The target is a winged helix-turn-helix transcriptional regulator from a Phycisphaeraceae bacterium.

Target sequence: MTIDRETDDAPDRPDGDHVIPEMLALSDPVHRRLLMRLSLGSATADTLAALVGLELSEVQRGLEHLVEIRLVVRQREGVGHEMFYDLDPRAAFTPDGEFTRIVIRCDNGMLSEIELRVLTAEWM

Starting binder: QDNKTRYKLHIKARQYREGKDDDGDEDYYEKLEFEFENIEVTEKEAKELLEYMKKQKELKKLQ

Predicted starting complex, target first:
Amino acid sequence: MTIDRETDDAPDRPDGDHVIPEMLALSDPVHRRLLMRLSLGSATADTLAALVGLELSEVQRGLEHLVEIRLVVRQREGVGHEMFYDLDPRAAFTPDGEFTRIVIRCDNGMLSEIELRVLTAEWM
Amino acid sequence: QDNKTRYKLHIKARQYREGKDDDGDEDYYEKLEFEFENIEVTEKEAKELLEYMKKQKELKKLQ
């Protein structure tokens, strides 16, 4: 278990400038795969499922959550009214090999900055 | 103690106002800071994440 005891004592914030939902989403490997793939371009859920190697229903649940927390937007495009998914424009990904910086513009003019790093734990 | 490499994911977040008052500015008002430090990932997942990050960086450079 990498995450231990959770504490439910976070007080209400006046604006809901909470970054915890985004961090929790990024702690889930399905969401990480979806977000990283969408950072390369929009895609349908079927395409994402094929690329990630997951069942469509699992991908659709992950996408629904990412839309709810506004990291992903849902769009209808094209002749078949296909549902395409893309990163929310308020979120910017800046990958740099060993880490990714995600900057999210909040409604109150603040920035939420998330740094995602892959580290070797027992190295050295 | 073998030649194994373990991989962890470290997620850090902070909230602040960007670049205010440019004249000595640093009116940064850091409200919250959160950290998930010990999310273990498999070597396969770590490599796939790094590959995606490299690929994304390359594609953005080409555009």
């Amino acid at each position: 278990m990498t995450i231990d005891r959770e504490t439910d004592d976070a007080p209400d914030r006046p604006d809901g400038d909470h970054v915890i939902p985004e961090m929790l989403a990024l702690s889930d490997p399905v969401h990480r795969r979806l977000l990283m793939r969408l950072s390369l371009g929009s895609a349908t859920a079927d395409t994402l499922a094929a690329l990630v190697g997951l069942e469509l229903s699992e991908v659709q649940r992950g996408l629904e959550h990412l839309v709810e927390i506004r990291l992903v937007v849902r769009q209808r495009e094209g002749v078949g009214h296909e549902m395409f998914y893309d990163l929310d424009p308020r979120a910017a990904f800046t990958p740099d090999g060993e880490f990714t910086r995600i900057v999210i513009r909040c409604d109150n003019g603040m920035l939420s900055e998330i740094e995602l790093r892959v580290l070797t734990a027992e190295w050295m | 103690q073998d030649n194994k490499t373990r991989y962890k994911l470290h997620i850090k977040a902070r909230q602040y106002r960007e670049g205010k008052d440019d004249d000595g500015d640093e009116d940064y008002y850091e409200k919250l800071e959160f950290e998930f430090e010990n999310i273990e990932v498999t070597e396969k997942e770590a490599k796939e994440l790094l590959e995606y990050m490299k690929k994304q960086k390359e594609l953005k450079k080409l555009q």

All structures and binding effects described here were predicted by computation, not measured in a laboratory.

## Trial 1

Editing the binder's Lys8 to Val and Ile39 to Tyr left predicted binding about the same, so the starting design remained the baseline. Val8 lost side-chain contact with target Ala121 but kept the backbone hydrogen bond to target Leu119 that helped pair the two proteins' strands. Tyr39, like the isoleucine, rested against target Ser27.

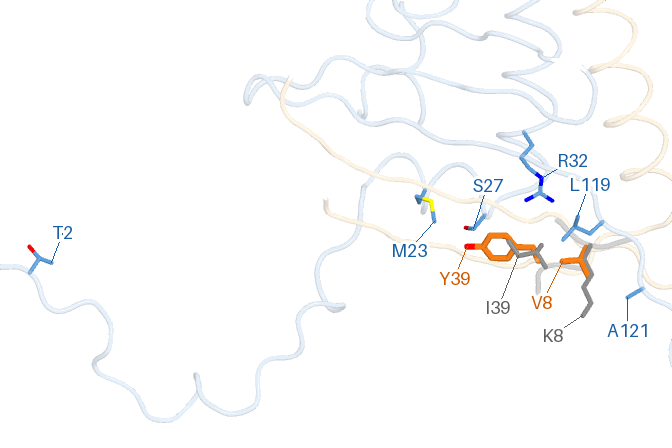
Lys8 to Val and Ile39 to Tyr near target Leu119, Ala121 and Ser27, with old side chains gray, new ones orange and target residues blue. Here and below, any dashes link polar atoms that lie close in one sampled model; the text follows the consensus of the predictions, so the two can differ.

## Trial 2

Val41 to Ile with Glu45 to Asp was predicted to strengthen binding, and both edits entered the baseline. Loop residue 41 only grazed target Arg32 either way. On the binder's helix, Glu45 had formed a salt bridge with target Arg32, whereas the shorter Asp45 also engaged Arg33. Better charge pairing may have helped, though neither edit was tested alone.

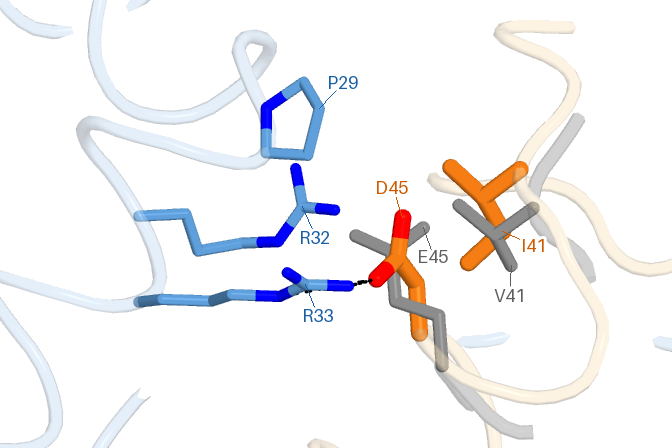
Glu45 to Asp and Val41 to Ile beside target Arg32 and Arg33.

## Trial 3

Lys12 to Glu and Phe34 to Tyr made no appreciable difference to the score and were set aside. Glu12 kept its backbone bond to target Glu115 but brought like charges together. On the binder's second strand, Tyr34 gave up contact with target Val19 and hydrogen-bonded to target His18.

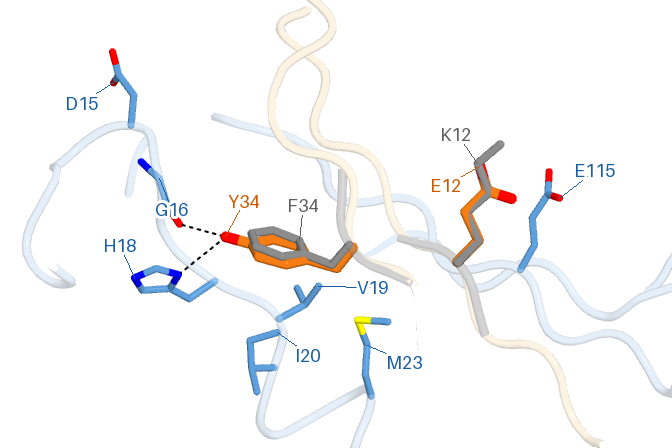
Phe34 to Tyr and Lys12 to Glu with target His18, Val19, Ile20, Met23 and Glu115.

## Trial 4

The calculation disfavored Ile11 to Tyr, Arg14 to Phe and Tyr52 to Trp together. Ile11 had nestled against target Met23, Leu26 and Ser27; the larger tyrosine reached toward target Arg32 and Leu116, and the binder shifted. Phe14 lost the salt bridge to target Glu113, and Trp52 lost contact with target Met36. Extra bulk may have spoiled the fit.

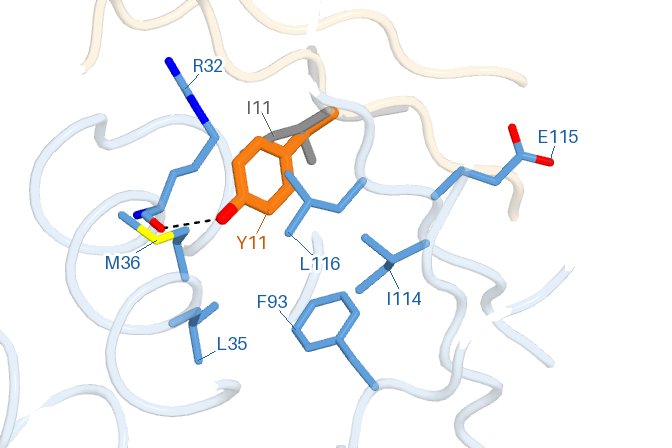
Ile11 to Tyr near target Arg32 and Leu116, with the old binder superimposed on the new pose.

## Trial 5

Phe34 to Tyr with Tyr52 to Met brought a predicted gain and became the baseline. Tyr34 lay against target His18, Ile20 and Met23. Met52 gave up the tyrosine's hydrogen bond to target Ser39 and settled against target Met36 and Arg37, while binder Met53 gained contact with target Leu116. A flexible side chain may have seated the helix better, although the two edits arrived together.

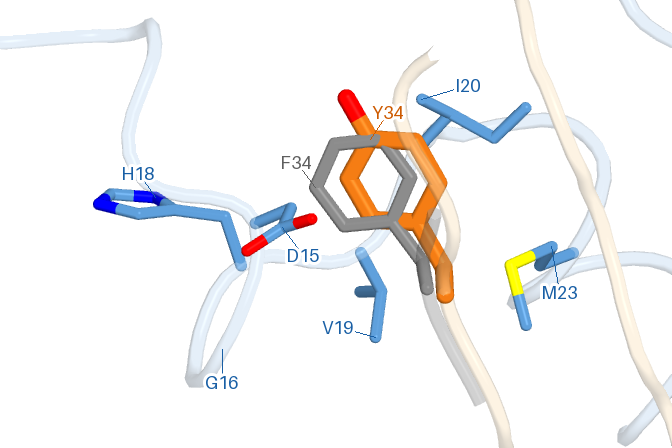
Phe34 to Tyr beside target His18, Val19, Ile20 and Met23.

## Trial 6

With Glu35 to Tyr and Glu48 to Pro, the design was expected to be a weaker binder. Residue 35 merely brushed target Met23 before and after. Pro48 touched target Met36 but lost the salt bridges to target Arg33 and Arg37. Proline also lacks the backbone amide hydrogen that a helix needs, so it may have distorted this one.

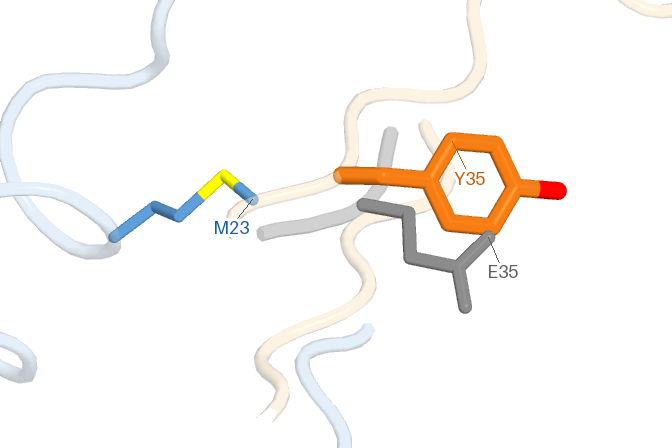
Glu35 to Tyr near target Met23.

## Trial 7

Ile11 to Met and Phe36 to Met scored level with the baseline and were not kept. Met11 preserved the isoleucine's contacts and added target Ile114. Binder Met36 retained only target Met23 from the broader patch that the ring had covered, suggesting that this coverage was dispensable or was offset at position 11.

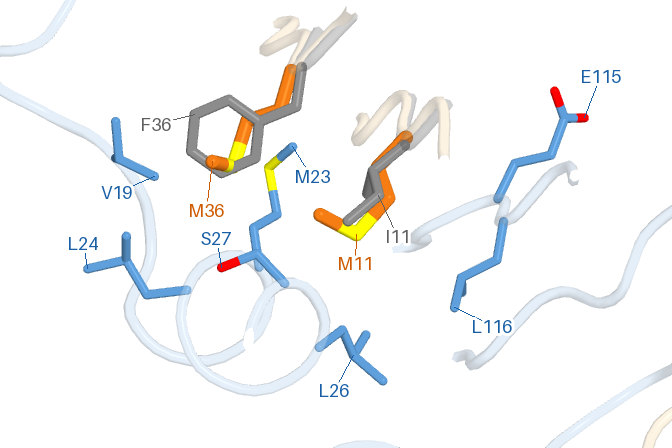
Ile11 to Met and Phe36 to Met among target Met23, Leu24, Leu26, Ser27 and Leu116.

## Trial 8

Lys8 to Phe, Lys12 to Glu and Phe36 to Asn were favored by the calculation, and all joined the baseline. Residues 8 and 12 kept their backbone bonds, Glu12 again sat near the like-charged target Glu115, and Asn36 scarcely reached target Met23. These contacts did not explain the improvement. Elsewhere, binder Ala13 gained contact with target Ile20, and binder Gln15 and Leu32 with target Met110, hinting at a subtle repacking.

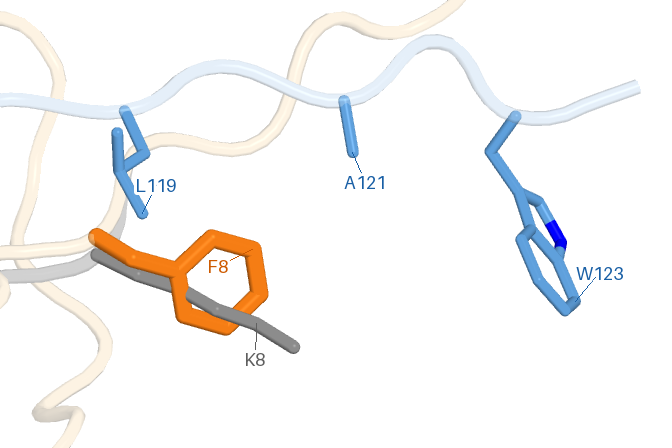
Lys8 to Phe beside target Leu119, Ala121 and Trp123.

## Trial 9

Tyr28 to Trp with Met52 to Tyr was inferior by the score. Neither residue at 28 made lasting contact with the target. Tyr52 regained the hydrogen bond to target Ser39 but left target Arg37, which also lost its salt bridge to binder Glu48. Position 52 therefore seemed the likelier cause.

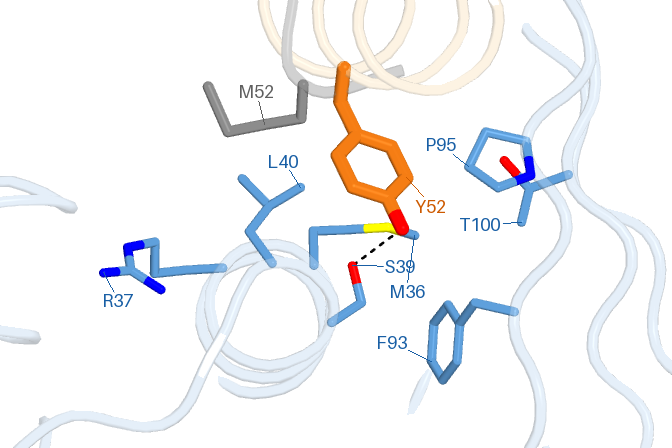
Met52 to Tyr among target Met36, Arg37, Ser39, Leu40 and Pro95.

## Trial 10

A predicted loss followed Asn3 to Lys, Gln15 to Phe and Ile39 to Gln. Lys3 reached target Met124, and Gln39 swapped packing on target Ser27 for a hydrogen bond to its backbone. Phe15 lost the glutamine's hydrogen bond to target Ser112 and its contacts with target Ile20 and Met110. Binder Ile11 and Ala13 also shed hydrophobic contacts, suggesting a looser fit along the first strand.

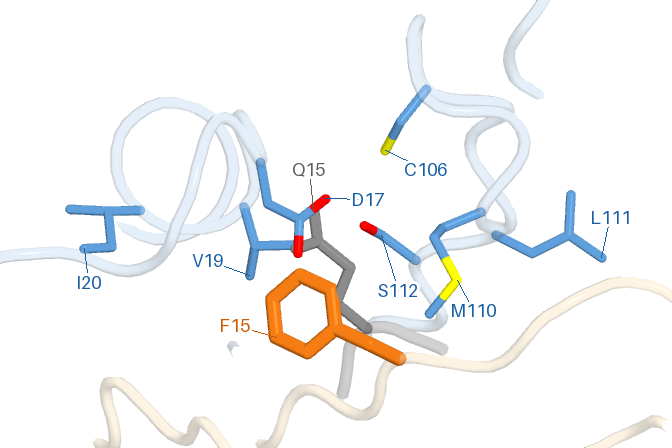
Gln15 to Phe near target Ile20, Met110 and Ser112.

## Trial 11

Lys4 to Asn, His10 to Asn and Lys57 to Pro were predicted to weaken binding. Residues 4 and 10 kept their backbone bonds to target Trp123 and Arg117, respectively. Pro57 lost the lysine's contact with target Pro95, and neighboring binder Gln56 let go of target Ser39, Phe93 and Thr100. The proline may have disturbed this end of the helix.

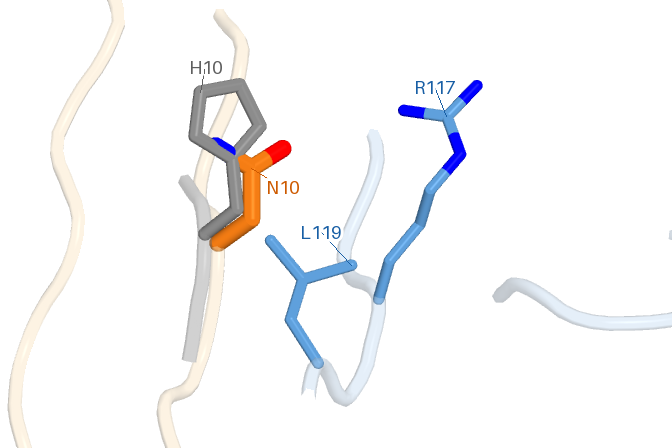
His10 to Asn beside target Arg117 and Leu119.

## Trial 12

Predicted binding hardly moved with Tyr7 to Trp, Arg14 to His and Glu18 to Ser, so the baseline stood. Trp7 extended the contact with target Thr120 to Val118, while the small Ser18 no longer packed against target Leu111. His14 kept the backbone bond to target Glu113, which did not require a particular side chain.

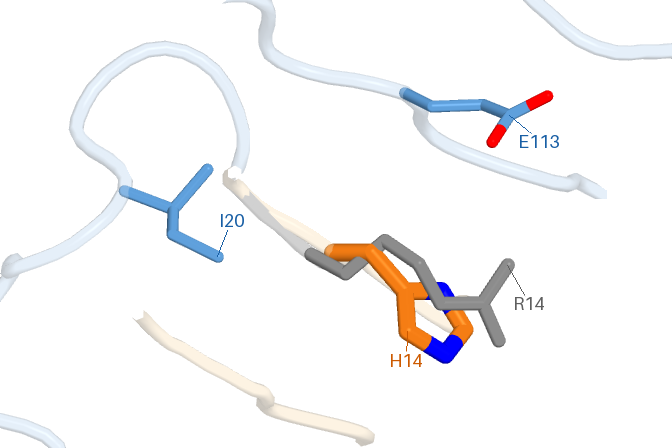
Arg14 to His near target Ile20 and Glu113.

## Trial 13

Thr5 to Ile, His10 to Trp and Glu48 to Asp were neutral by the score and were dropped. Ile5 still lay against target Thr120, and Trp10 packed on target Arg117 as well as Leu119. The shorter Asp48 lost its salt bridges, though binder Asp45 picked up target Arg33. The bridges from position 48 thus looked replaceable, favoring helix distortion as the explanation for trial 6.

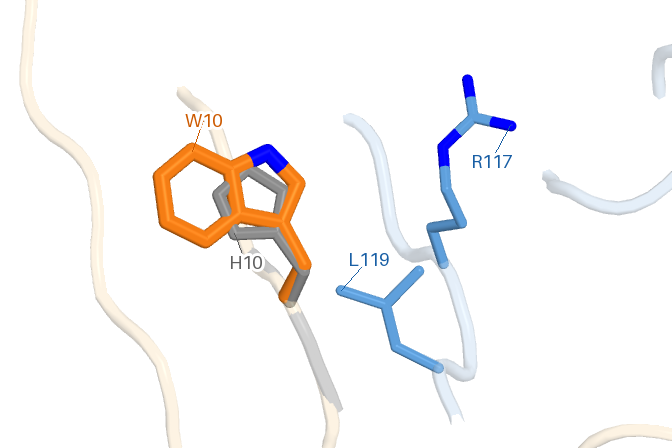
His10 to Trp beside target Arg117 and Leu119.

## Trial 14

Arg14 to Lys with Met52 to Tyr gave what was expected to be a weaker binder. Lys14 preserved both the positive charge and the backbone bond to target Glu113. Tyr52 again exchanged contact with target Arg37 for a hydrogen bond to target Ser39, adding to the evidence that methionine suited this site better.

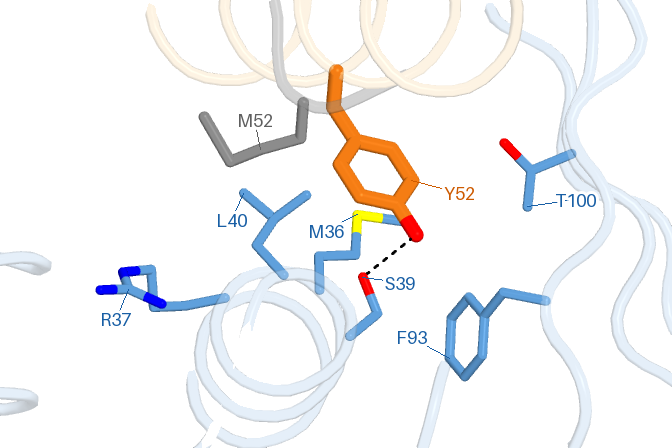
Met52 to Tyr with target Met36, Arg37, Ser39, Leu40 and Thr100.

## Trial 15

Phe8 to Lys, His10 to Asp and Gln56 to Glu produced a large predicted loss. Residues 8 and 10 kept their strand contacts. Gln56 had hydrogen-bonded to target Ser39 and Thr100 and leaned on target Phe93; Glu56 lost these interactions, touching only target Leu40 and Pro95. Glutamate cannot donate hydrogen bonds as glutamine's amide does, and its charge was probably costly in this partly hydrophobic site.

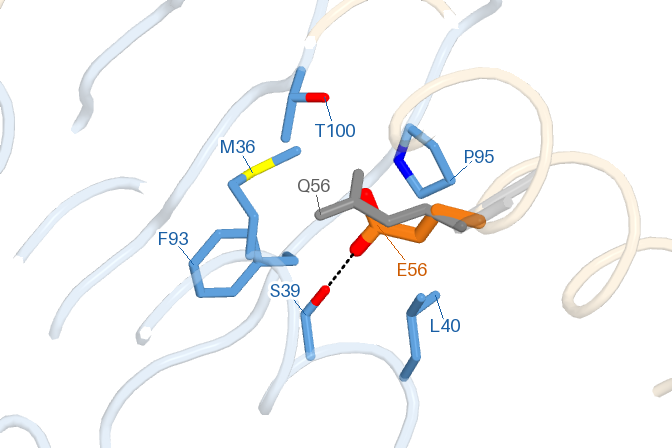
Gln56 to Glu among target Ser39, Leu40, Phe93, Pro95 and Thr100.

## Trial 16

The calculation showed no clear preference for Gln15 to Phe, Glu33 to Ala and Lys57 to Ile, leaving the baseline in place. Phe15 again lacked the hydrogen bond to target Ser112, but this time kept target Ile20 and Met110 and added Cys106 and Leu111. Its fit apparently depended on the accompanying edits. Ala33 lost contact with target Val19, while Ile57, unlike proline, stayed against target Pro95.

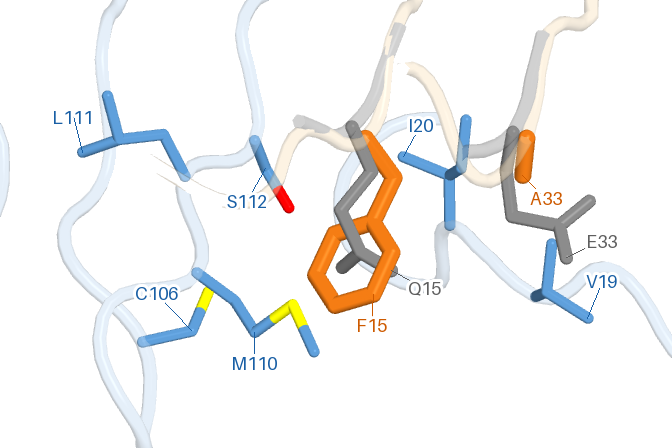
Gln15 to Phe and Glu33 to Ala near target Val19, Ile20, Cys106, Met110 and Ser112.

## Trial 17

Leu32 to Gly, Asn36 to Ile and Gln56 to Glu were predicted to weaken binding sharply. Gly32 had no side chain to meet target Met110, whereas Ile36 made closer contact with target Met23. Glu56 again lost the hydrogen bonds to target Ser39 and Thr100. Its presence in both large losses implicated it, though glycine could also have destabilized the second strand.

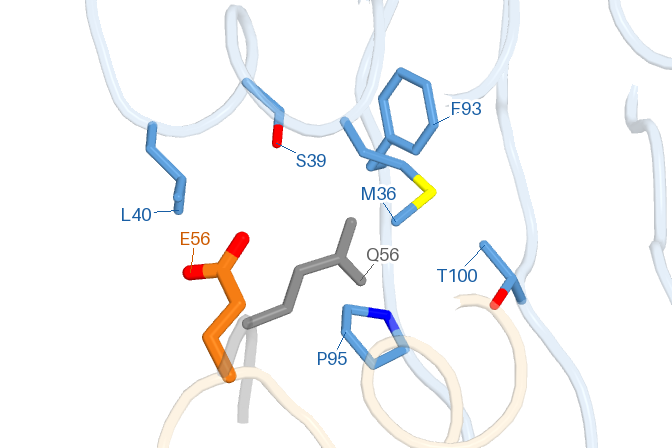
Gln56 to Glu near target Ser39, Leu40, Phe93 and Thr100.

## Trial 18

His10 to Asp with Met52 to Tyr was disfavored by the calculation. Asp10 kept the histidine's contacts with target Arg117 and Leu119. Tyr52 once more bonded to target Ser39 and left Arg37, and binder Gln56 lost its packing against that serine. The ring may have competed with Gln56 for space, though Asp10 could have contributed to the decline.

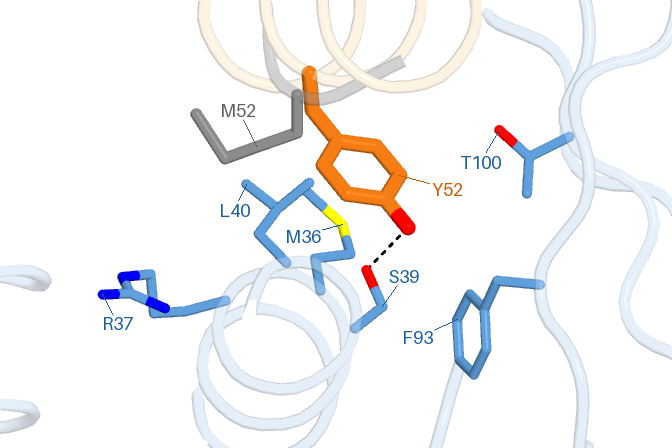
Met52 to Tyr beside target Met36, Arg37, Ser39 and Leu40.

## The resulting design

The best design came from trial 8 and was far superior to the start by the score, with a confidently predicted interface. It carried Lys8 to Phe, Lys12 to Glu, Phe34 to Tyr, Phe36 to Asn, Val41 to Ile, Glu45 to Asp and Tyr52 to Met.

Final binder: QDNKTRYFLHIEARQYREGKDDDGDEDYYEKLEYENENIEITEKDAKELLEMMKKQKELKKLQ

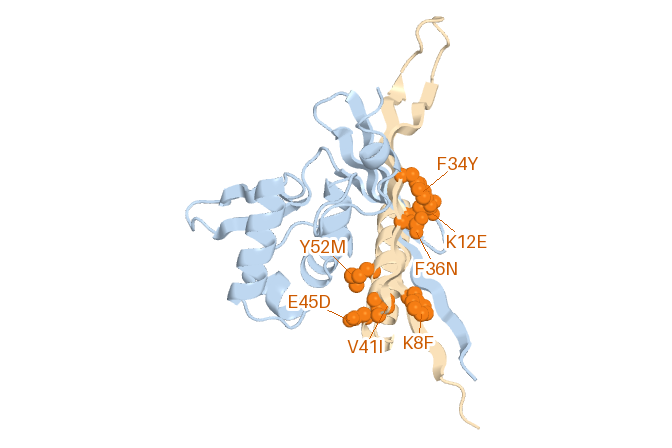
The final complex, with the target pale blue, the binder pale orange and side chains differing from the start shown as orange spheres.

The predictions favored a binder whose even-numbered residues from 4 to 16 paired through their backbone with the target strand spanning Leu111 to Trp123. Several of these tolerated different side chains. Between them, binder Leu9, Ile11 and Ala13 supplied hydrophobic packing against target Met23, Leu26, Ile114 and Leu116, with isoleucine or methionine fitting at 11. Binder position 15 accepted glutamine, or sometimes phenylalanine, against target Ile20 and Met110.

On the binder's helix, the calculations favored an acidic residue at 45 or 48 near target Arg32, Arg33 and Arg37, and methionine at 52 against target Met36 and Leu40. They also favored keeping Gln56 bonded to target Ser39 and Thr100. Although no edit was tested alone, the predicted losses argued against glutamate at 56, aromatic rings at 52, prolines in the helix and, more tentatively, tyrosine at 11 or aspartate and asparagine at 10.